Engineer: The target is an N-acetylmuramoyl-L-alanine amidase domain-containing protein from Flavobacteriaceae, possibly just one domain of it, and the binder is a nanobody.

Target sequence: MKEIDYLIIHSTDTSEAKDFGKDVIIKKHTQTKRNNGLGFNRPGFDYLIPFDGSLQVIINEDNPTQTDVWGISKGVESLTGIAKNIAYVGGRTLKEAWDKDTRTDAQKQALETIVKFYVLRFPNIVIMGFNEVPTKIAEDSPAFSVSDWLVSIGIPKKNIYKKPQEKV

Starting nanobody: EVQLVESGGGVVQPGGSLRLSCAASGFEIFIHTMYWYRQAAGIERELIAAIFRLGDTNYVDSVKGRFTISRDNSENTMYLQMNSLRAEDTGLYYCATSSRSSGSYSFSYWGQGTLVTVSS

Backbone model:
């Protein structure tokens, strides 16, 4: 089994008032573009964490996650390898409709547990937020500073993504 | 190269309807949050609607119930259906998405805008 090189943290980029489970993600990510889905050949998240902090497995470890589902390996020279993508449900305010760190206490604990598990299992793993991935279009998800959060929970600096300075 | 091109603006009477389009190239709109802004003369651009990655939408109160944001992922195009138009809806309408820039996230990708004039 290949090393896991990245753990990428997302929100679902959805209202703090709307909880849901993995079947919504599977449907929306894999429905055709004609049916207003994203048209992915597999769901873009490996794990989903609803408001109660439960871990829902979408793609288990027997099925390696391709890094290019989100276009991470395209258009910007930086990230190659195998990634796992984990999402908490939320990331938007109801009233303002804009990004917000809406993690419940249970979601925070679940994310911390999974991150620490992956660091133990894959000592060279790099943990990052989707909003830190070098893509053409900036993303709001996961609506908080993952690097600051990782420091606060004691993750070693070597496992925290260091954003390169942009060059002209 | 990321490009956004708005179209569909025009002159319409109060109570009328228009449908604006935002054709995107250089990226896939369906994996990003996309926005409509408008700008009346002498005012800063104001956000009016957003469509999120999973297809959820949101609107500012002044357009809620009258405007509908949508997209066609297969045509890489976003739309704004504007019904029951009012004089205060007059302005230049932009679609937008974010670009990655050093030290901040900002709306750096804008179209050129399409003009909507609501007058009797």
């Amino acid at each position: 089994m290949k090393e896991i090189d990245y753990l990428i943290i997302h929100s679902t980029d959805t209202s703090e008032a709307k909880d849901f489970g993995k079947d919504v993600i599977i449907k929306k990510h894999t429905q055709t573009k004609r049916n207003n889905g994203l048209g992915f050949n597999r769901p873009g998240f490996d794990y989903l964490i609803p408001f109660d902090g439960s871990l829902q497995v979408i793609i288990n470890e027997d099925n390696p996650t391709q890094t290019d589902v989100w276009g991470i390996s395209k258009g910007v020279e930086s990230l190659t390898g195998i990634a796992k993508n984990i999402a908490y449900v939320g990331g938007r305010t109801l009233k303002e409709a804009w990004d917000k760190d809406t993690r419940t206490d249970a979601q925070k604990q679940a994310l911390e547990t999974i991150v620490k598990f992956y660091v133990l299992r894959f000592p060279n793993i790099v943990i990052m937020g989707f909003n830190e991935v070098p893509t053409k279009i900036a993303e709001d998800s996961p609506a908080f500073s993952v690097s600051d959060w990782l420091v606060s929970i004691g993750i070693p600096k070597k496992n925290i993504y260091k954003k390169p300075q942009e060059k002209v | 190269e990321v490009q956004l091109v708005e179209s569909g603006g025009g002159v319409v009477q109060p109570g009328g309807s228009l449908r604006l389009s935002c054709a995107a190239s250089g990226f896939e709109i369906f994996i990003h949050t996309m926005y409509w802004y408008r700008q009346a003369a002498g005012i800063e651009r104001e956000l009016i609607a957003a469509i999120f990655r999973l297809g959820d939408t949101n609107y500012v109160d002044s357009v809620k119930g009258r405007f509908t944001i949508s997209r066609d992922n297969s045509e890489n195009t976003m739309y704004l259906q504007m019904n029951s138009l009012r004089a205060e809806d007059t302005g230049l309408y932009y679609c937008a998405t974010s670009s990655r820039s050093s030290g901040s996230y900002s709306f750096s990708y804008w179209g050129q805008g399409t003009l909507v004039t609501v007058s009797s």

Where do they meet?

Analyst: Mostly on target loops, which mix charged residues such as Lys18, Lys33 and Arg92 with hydrophobic ones such as Leu38, Trp70 and Ile137. Numbering runs sequentially along each chain, without an antibody scheme. All structures and binding changes here are computed, not measured.

Engineer: How would leucine in place of the binder's Asn58 change engagement?

Analyst: It probably weakens predicted engagement, so the start remains the working design. This CDR2 position still touches target Ala97 and adds Lys95, but binder Phe52 loses Ala97, which may offset the gain.

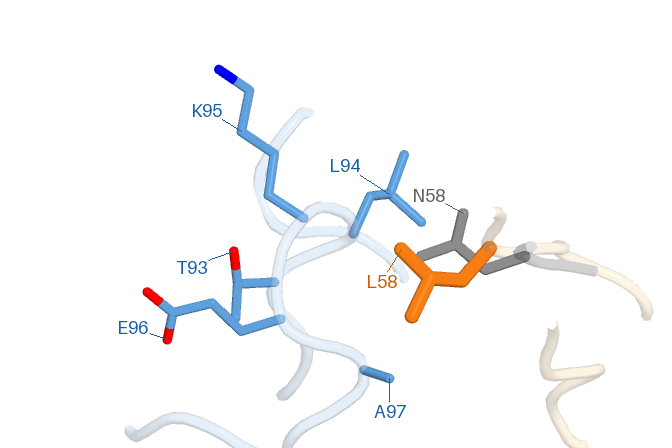
Leucine (orange) in place of Asn58 (gray), beside target Lys95 and Ala97 (blue). Here and below, any dashes link polar atoms that lie close in one sampled model; only those that persist from model to model count as bonds in the text.

Engineer: So if I introduce tyrosine in place of Phe30, aspartate in place of Ser99 and phenylalanine in place of Arg100, does binding go down?

Analyst: Yes, predicted binding drops sharply, with no reliable pose. In the working design, CDR1's Phe30 rests against target Lys33, Leu38 and Phe40, while CDR3's Arg100 hydrogen-bonds to the target's Val133 backbone. No single swap can be blamed.

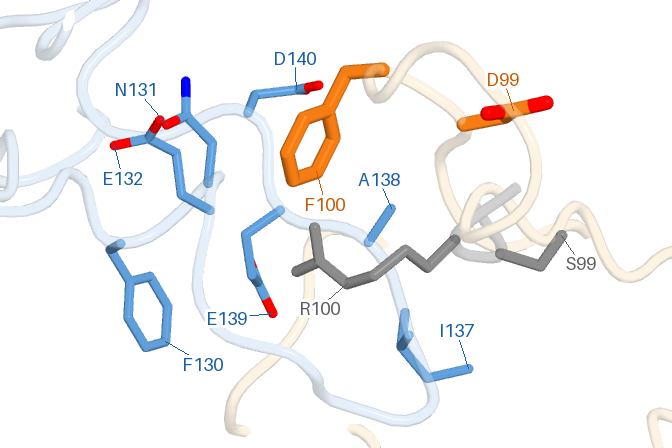
Phenylalanine in place of Arg100 and aspartate in place of Ser99, overlaid on the earlier pose near target Ala138 and Asp140.

Engineer: Is binding lost with glutamine in place of Gly26, asparagine in place of Ile31 and lysine in place of Arg100?

Analyst: Yes, predicted binding declines, and the placement becomes uncertain. Gly26 and Ile31 only graze the target. Lysine might miss arginine's bond to target Val133, but this round doesn't isolate that.

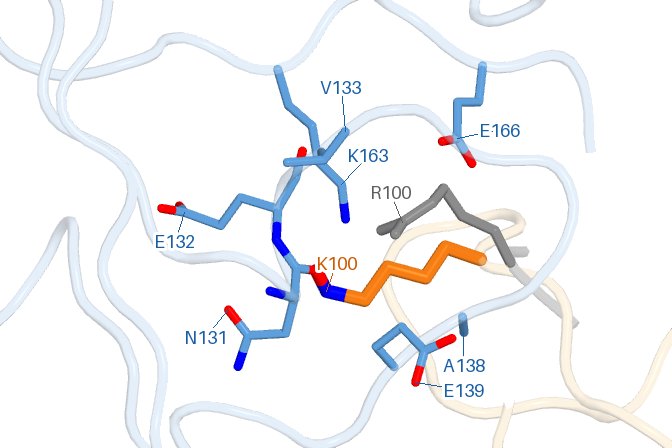
Lysine in place of Arg100, near target Val133, Ala138 and Lys163.

Engineer: With arginine in place of Phe30, tyrosine in place of His32 and lysine in place of Ser108, does the binder hold on any differently?

Analyst: Yes, it's predicted to hold on better, and all three swaps enter the working design. Arg30 adds a hydrogen bond to the target's Leu38 backbone, despite the positive Lys33 nearby. Tyr32 keeps histidine's contacts and also lies against target Glu139. Lys108 makes no lasting contact, so the CDR1 pair seems the likelier cause.

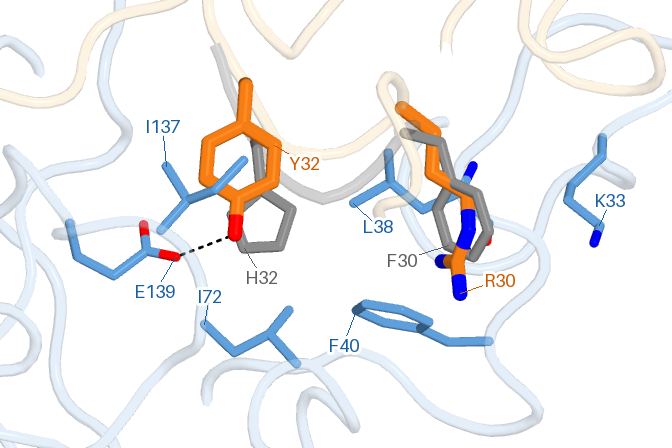
Arginine in place of Phe30 and tyrosine in place of His32, with target Lys33, Leu38, Ile137 and Glu139.

Engineer: Does it bind more tightly or more loosely with phenylalanine in place of Ile31, leucine in place of Phe52 and arginine in place of Ser98?

Analyst: More tightly, by prediction, and these carry forward. Phe31 reaches target Phe40 as well as Trp70, plausibly suiting that aromatic patch. Leu52 trades target Ser15 and Ala97 for Thr14 and Arg92. Arg98 exchanges a hydrogen bond to target Asp140 for one to the Ala138 backbone. The credit belongs to the group.

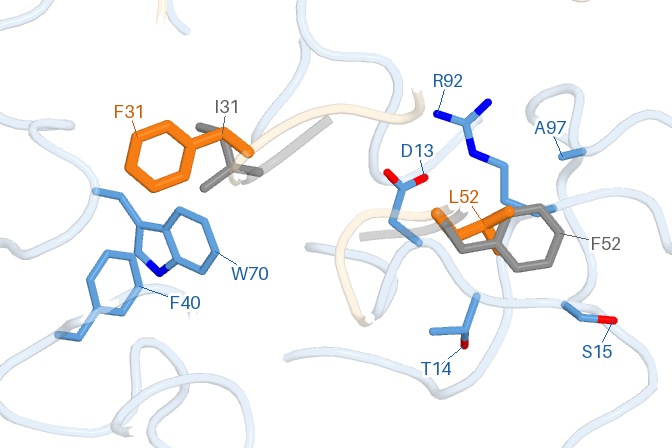
Leucine in place of Phe52 and phenylalanine in place of Ile31, with target Thr14, Phe40, Trp70 and Arg92.

Engineer: After putting lysine in place of Tyr32, serine in place of Tyr35 and tyrosine in place of Asp56, how well does it bind?

Analyst: Far less well, the prediction says, and no dependable pose emerges. The swaps remove side chains that hydrogen-bond to target Glu139, Arg92 and Ala97, plus the acid paired with target Lys18. Any of those losses could matter.

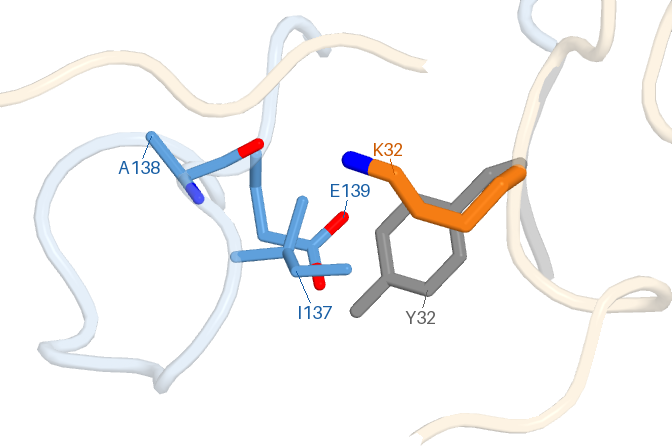
Lysine in place of Tyr32, overlaid on the earlier pose near target Ile137 and Glu139.

Engineer: How would aspartate in place of Glu28, leucine in place of Asp56 and glycine in place of Ser99 change engagement?

Analyst: They greatly weaken modelled engagement, leaving the pose unresolved. Leucine cannot keep the salt bridge to target Lys18, and glycine lacks the side chain that hydrogen-bonds to target Trp98. Glu28 only brushes target Lys33 here, so it seems a lesser suspect.

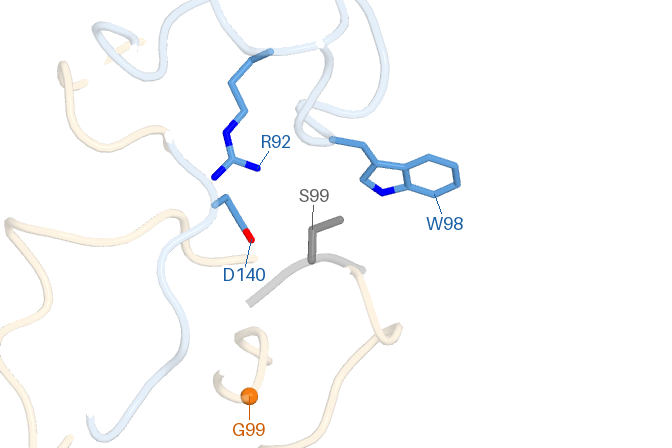
Glycine in place of Ser99, overlaid on the earlier pose near target Trp98.

Engineer: If I introduce threonine in place of Tyr32, leucine in place of Tyr35 and leucine in place of Arg98, does binding go down?

Analyst: Yes, computed binding drops. Thr32 scarcely reaches target Ile137, Leu35 loses the bonds to target Arg92 and Ala97, and Leu98 leaves target Ala138 for Trp98. The new hydrophobic contact apparently doesn't repay the lost hydrogen bonds.

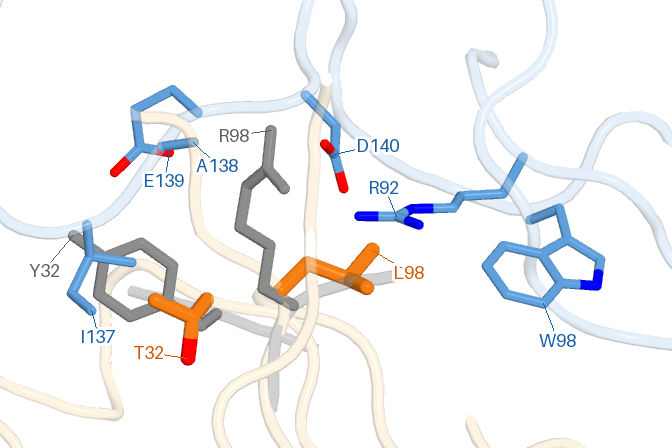
Leucine in place of Arg98 and threonine in place of Tyr32, with target Trp98, Ile137 and Ala138.

Engineer: Is binding lost with isoleucine in place of Phe27, glutamate in place of Arg53 and lysine in place of Ser101?

Analyst: Yes, predicted binding declines steeply, without a trustworthy pose. CDR2's Arg53 pairs with target Asp13 and Glu139, so glutamate there could be repelled. Changing Phe27, which leans on target Ile137, may contribute.

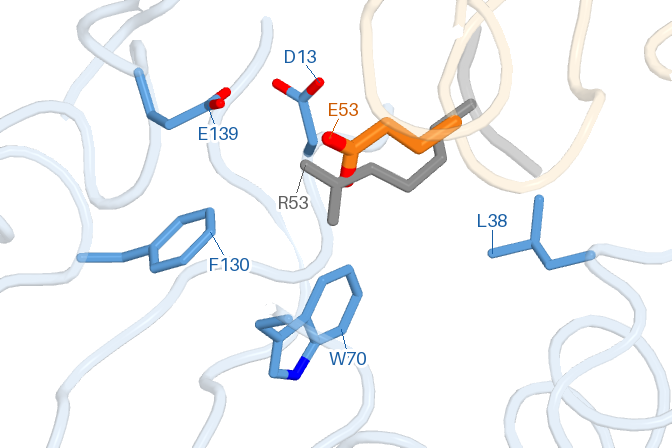
Glutamate in place of Arg53, near target Asp13, Trp70 and Glu139.

Engineer: With only arginine in place of Ser99, does it hold on differently?

Analyst: Yes, it's expected to hold on better, and this becomes the working design. Where serine hydrogen-bonds to target Trp98, arginine lies against that residue and forms a salt bridge with target Asp99. That seems to outweigh losses elsewhere, including binder Phe27 and Tyr109 leaving target Ile137.

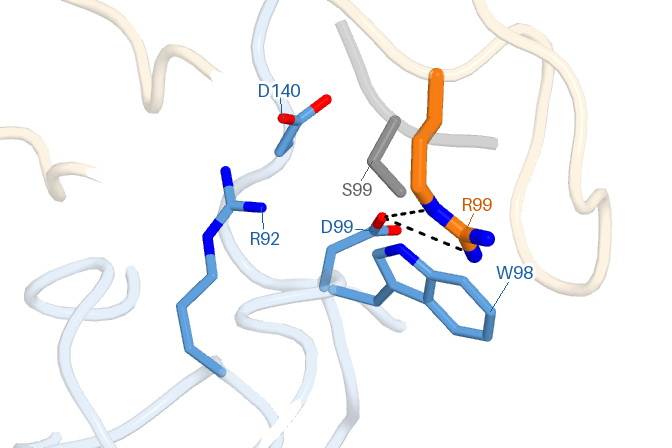
Arginine in place of Ser99, with target Trp98 and Asp99.

Engineer: Is binding tighter or looser with tyrosine in place of Phe31, lysine in place of Asp56 and glutamate in place of Arg99?

Analyst: Much looser in the prediction, with no settled pose. Two salt bridges, to target Lys18 and Asp99, would become like-charge pairs, and Tyr31 would bring a hydroxyl to a hydrophobic patch. Their effects can't be separated.

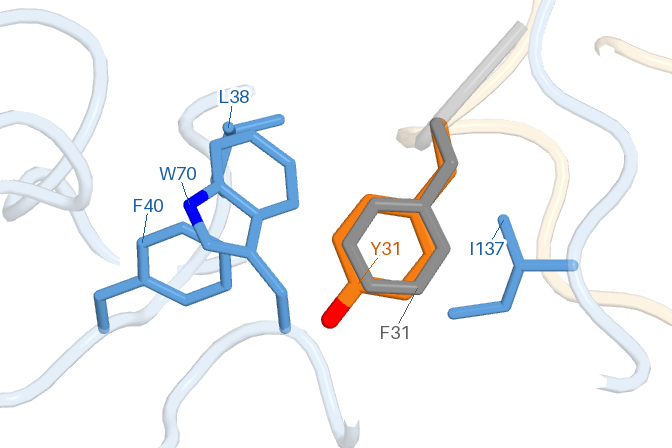
Tyrosine in place of Phe31, overlaid on the earlier pose near target Phe40, Trp70 and Ile137.

Engineer: After aspartate in place of Glu28 alone, how well does it bind?

Analyst: About as well as before, by prediction, so Glu28 stays. The shorter acid loses the salt bridge to target Lys33, suggesting that this pair contributes little.

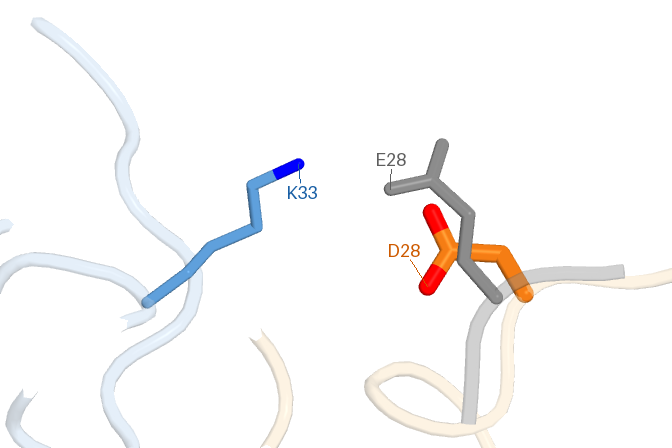
Aspartate in place of Glu28, near target Lys33.

Engineer: How would phenylalanine in place of Arg53, leucine in place of Tyr105 and tyrosine in place of Phe107 change engagement?

Analyst: They weaken predicted engagement severely. Phe53 still touches target Asp13 and Leu38 and adds Thr12, but loses the salt bridge and Trp70. In CDR3, Leu105 gives up target Trp98, and Tyr107 finds no stable partner. Bulk may be a poor substitute for charge at 53, though the swaps come together.

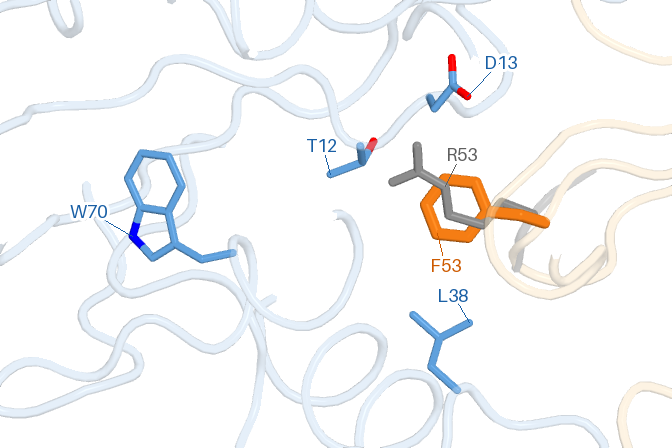
Phenylalanine in place of Arg53, with target Thr12, Asp13, Leu38 and Trp70.

Engineer: If I introduce isoleucine in place of Leu54, does binding go down?

Analyst: No, modelled binding holds steady, and Leu54 stays. Both side chains sit against target Thr14 and Lys28, so this CDR2 position appears to tolerate different branching.

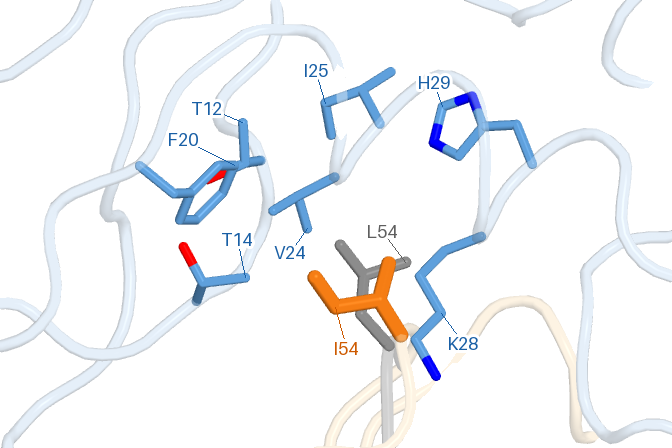
Isoleucine in place of Leu54, with target Thr14, Ile25 and Lys28.

Engineer: Is binding lost with asparagine in place of Leu54?

Analyst: Yes, predicted binding falls heavily, and the pose is no longer clear. Asparagine is similar in size but polar. Since isoleucine is tolerated, the spot beside target Thr14 and Lys28 likely needs a hydrophobic side chain.

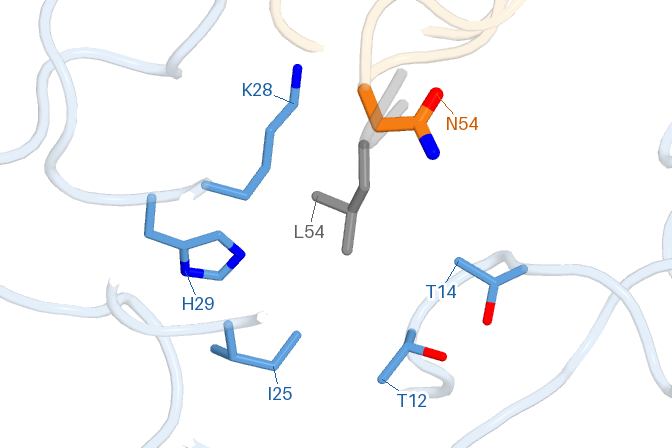
Asparagine in place of Leu54, with target Thr14, Ile25 and Lys28.

Engineer: With valine in place of Phe31, glutamate in place of Thr33 and leucine in place of Asn58, does it hold on differently?

Analyst: Yes, it's predicted to lose much of its hold, with no convincing pose. Valine offers less surface to target Phe40 and Trp70, glutamate replaces a hydrogen-bond partner of target Arg92, and leucine's side chain cannot bond to the target backbone at Leu94 and Lys95. Each may contribute.

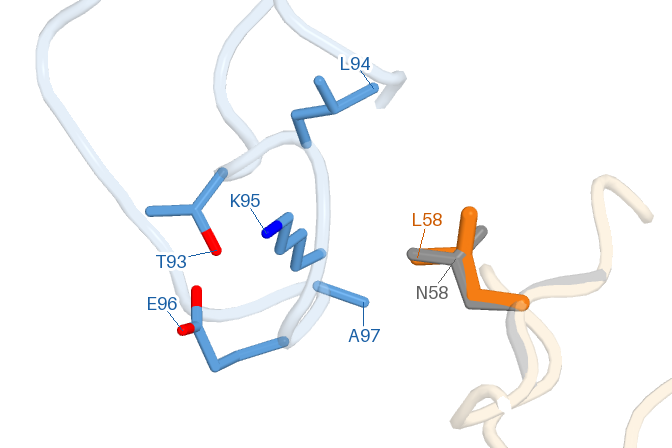
Leucine in place of Asn58, overlaid on the earlier pose near target Leu94 and Lys95.

Engineer: Which design comes out best overall?

Analyst: The one carrying Arg30, Phe31, Tyr32, Leu52, Arg98, Arg99 and Lys108. It's predicted to bind far better than the start, with a confidently modelled interface.

Its sequence: EVQLVESGGGVVQPGGSLRLSCAASGFEIRFYTMYWYRQAAGIERELIAAILRLGDTNYVDSVKGRFTISRDNSENTMYLQMNSLRAEDTGLYYCATRRRSSGSYSFKYWGQGTLVTVSS

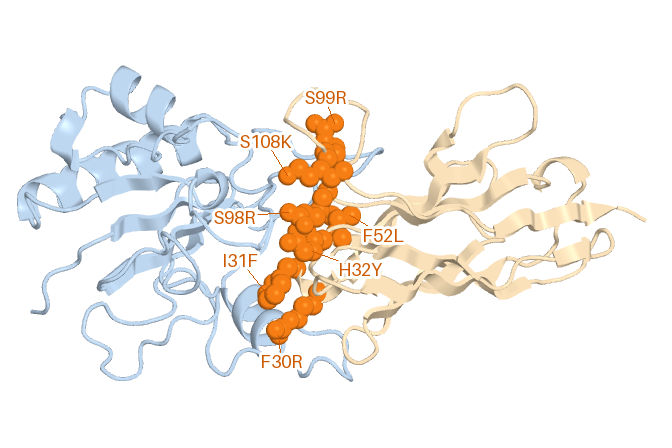
The final complex, with the target pale blue, the binder pale orange and side chains that differ from the start as orange spheres.

Engineer: What does this target want from a binder?

Analyst: The predictions most clearly favor arginine at binder position 99, against target Trp98 and Asp99, and leucine or isoleucine at 54, against target Thr14 and Lys28. Single swaps support both.

Grouped swaps suggest aromatics at 31 and 32 for the target's Phe40, Trp70 and Ile137, a positive charge at 53 for its Asp13, and a negative charge at 56 for its Lys18. Binder Arg30, Thr33, Tyr35 and Asn58 supply hydrogen bonds that look worth keeping, while Glu28's salt bridge seems dispensable.

The predictions disfavor polar asparagine at 54, and combinations that shrink those aromatics or remove or reverse the paired charges at 53, 56 and 99.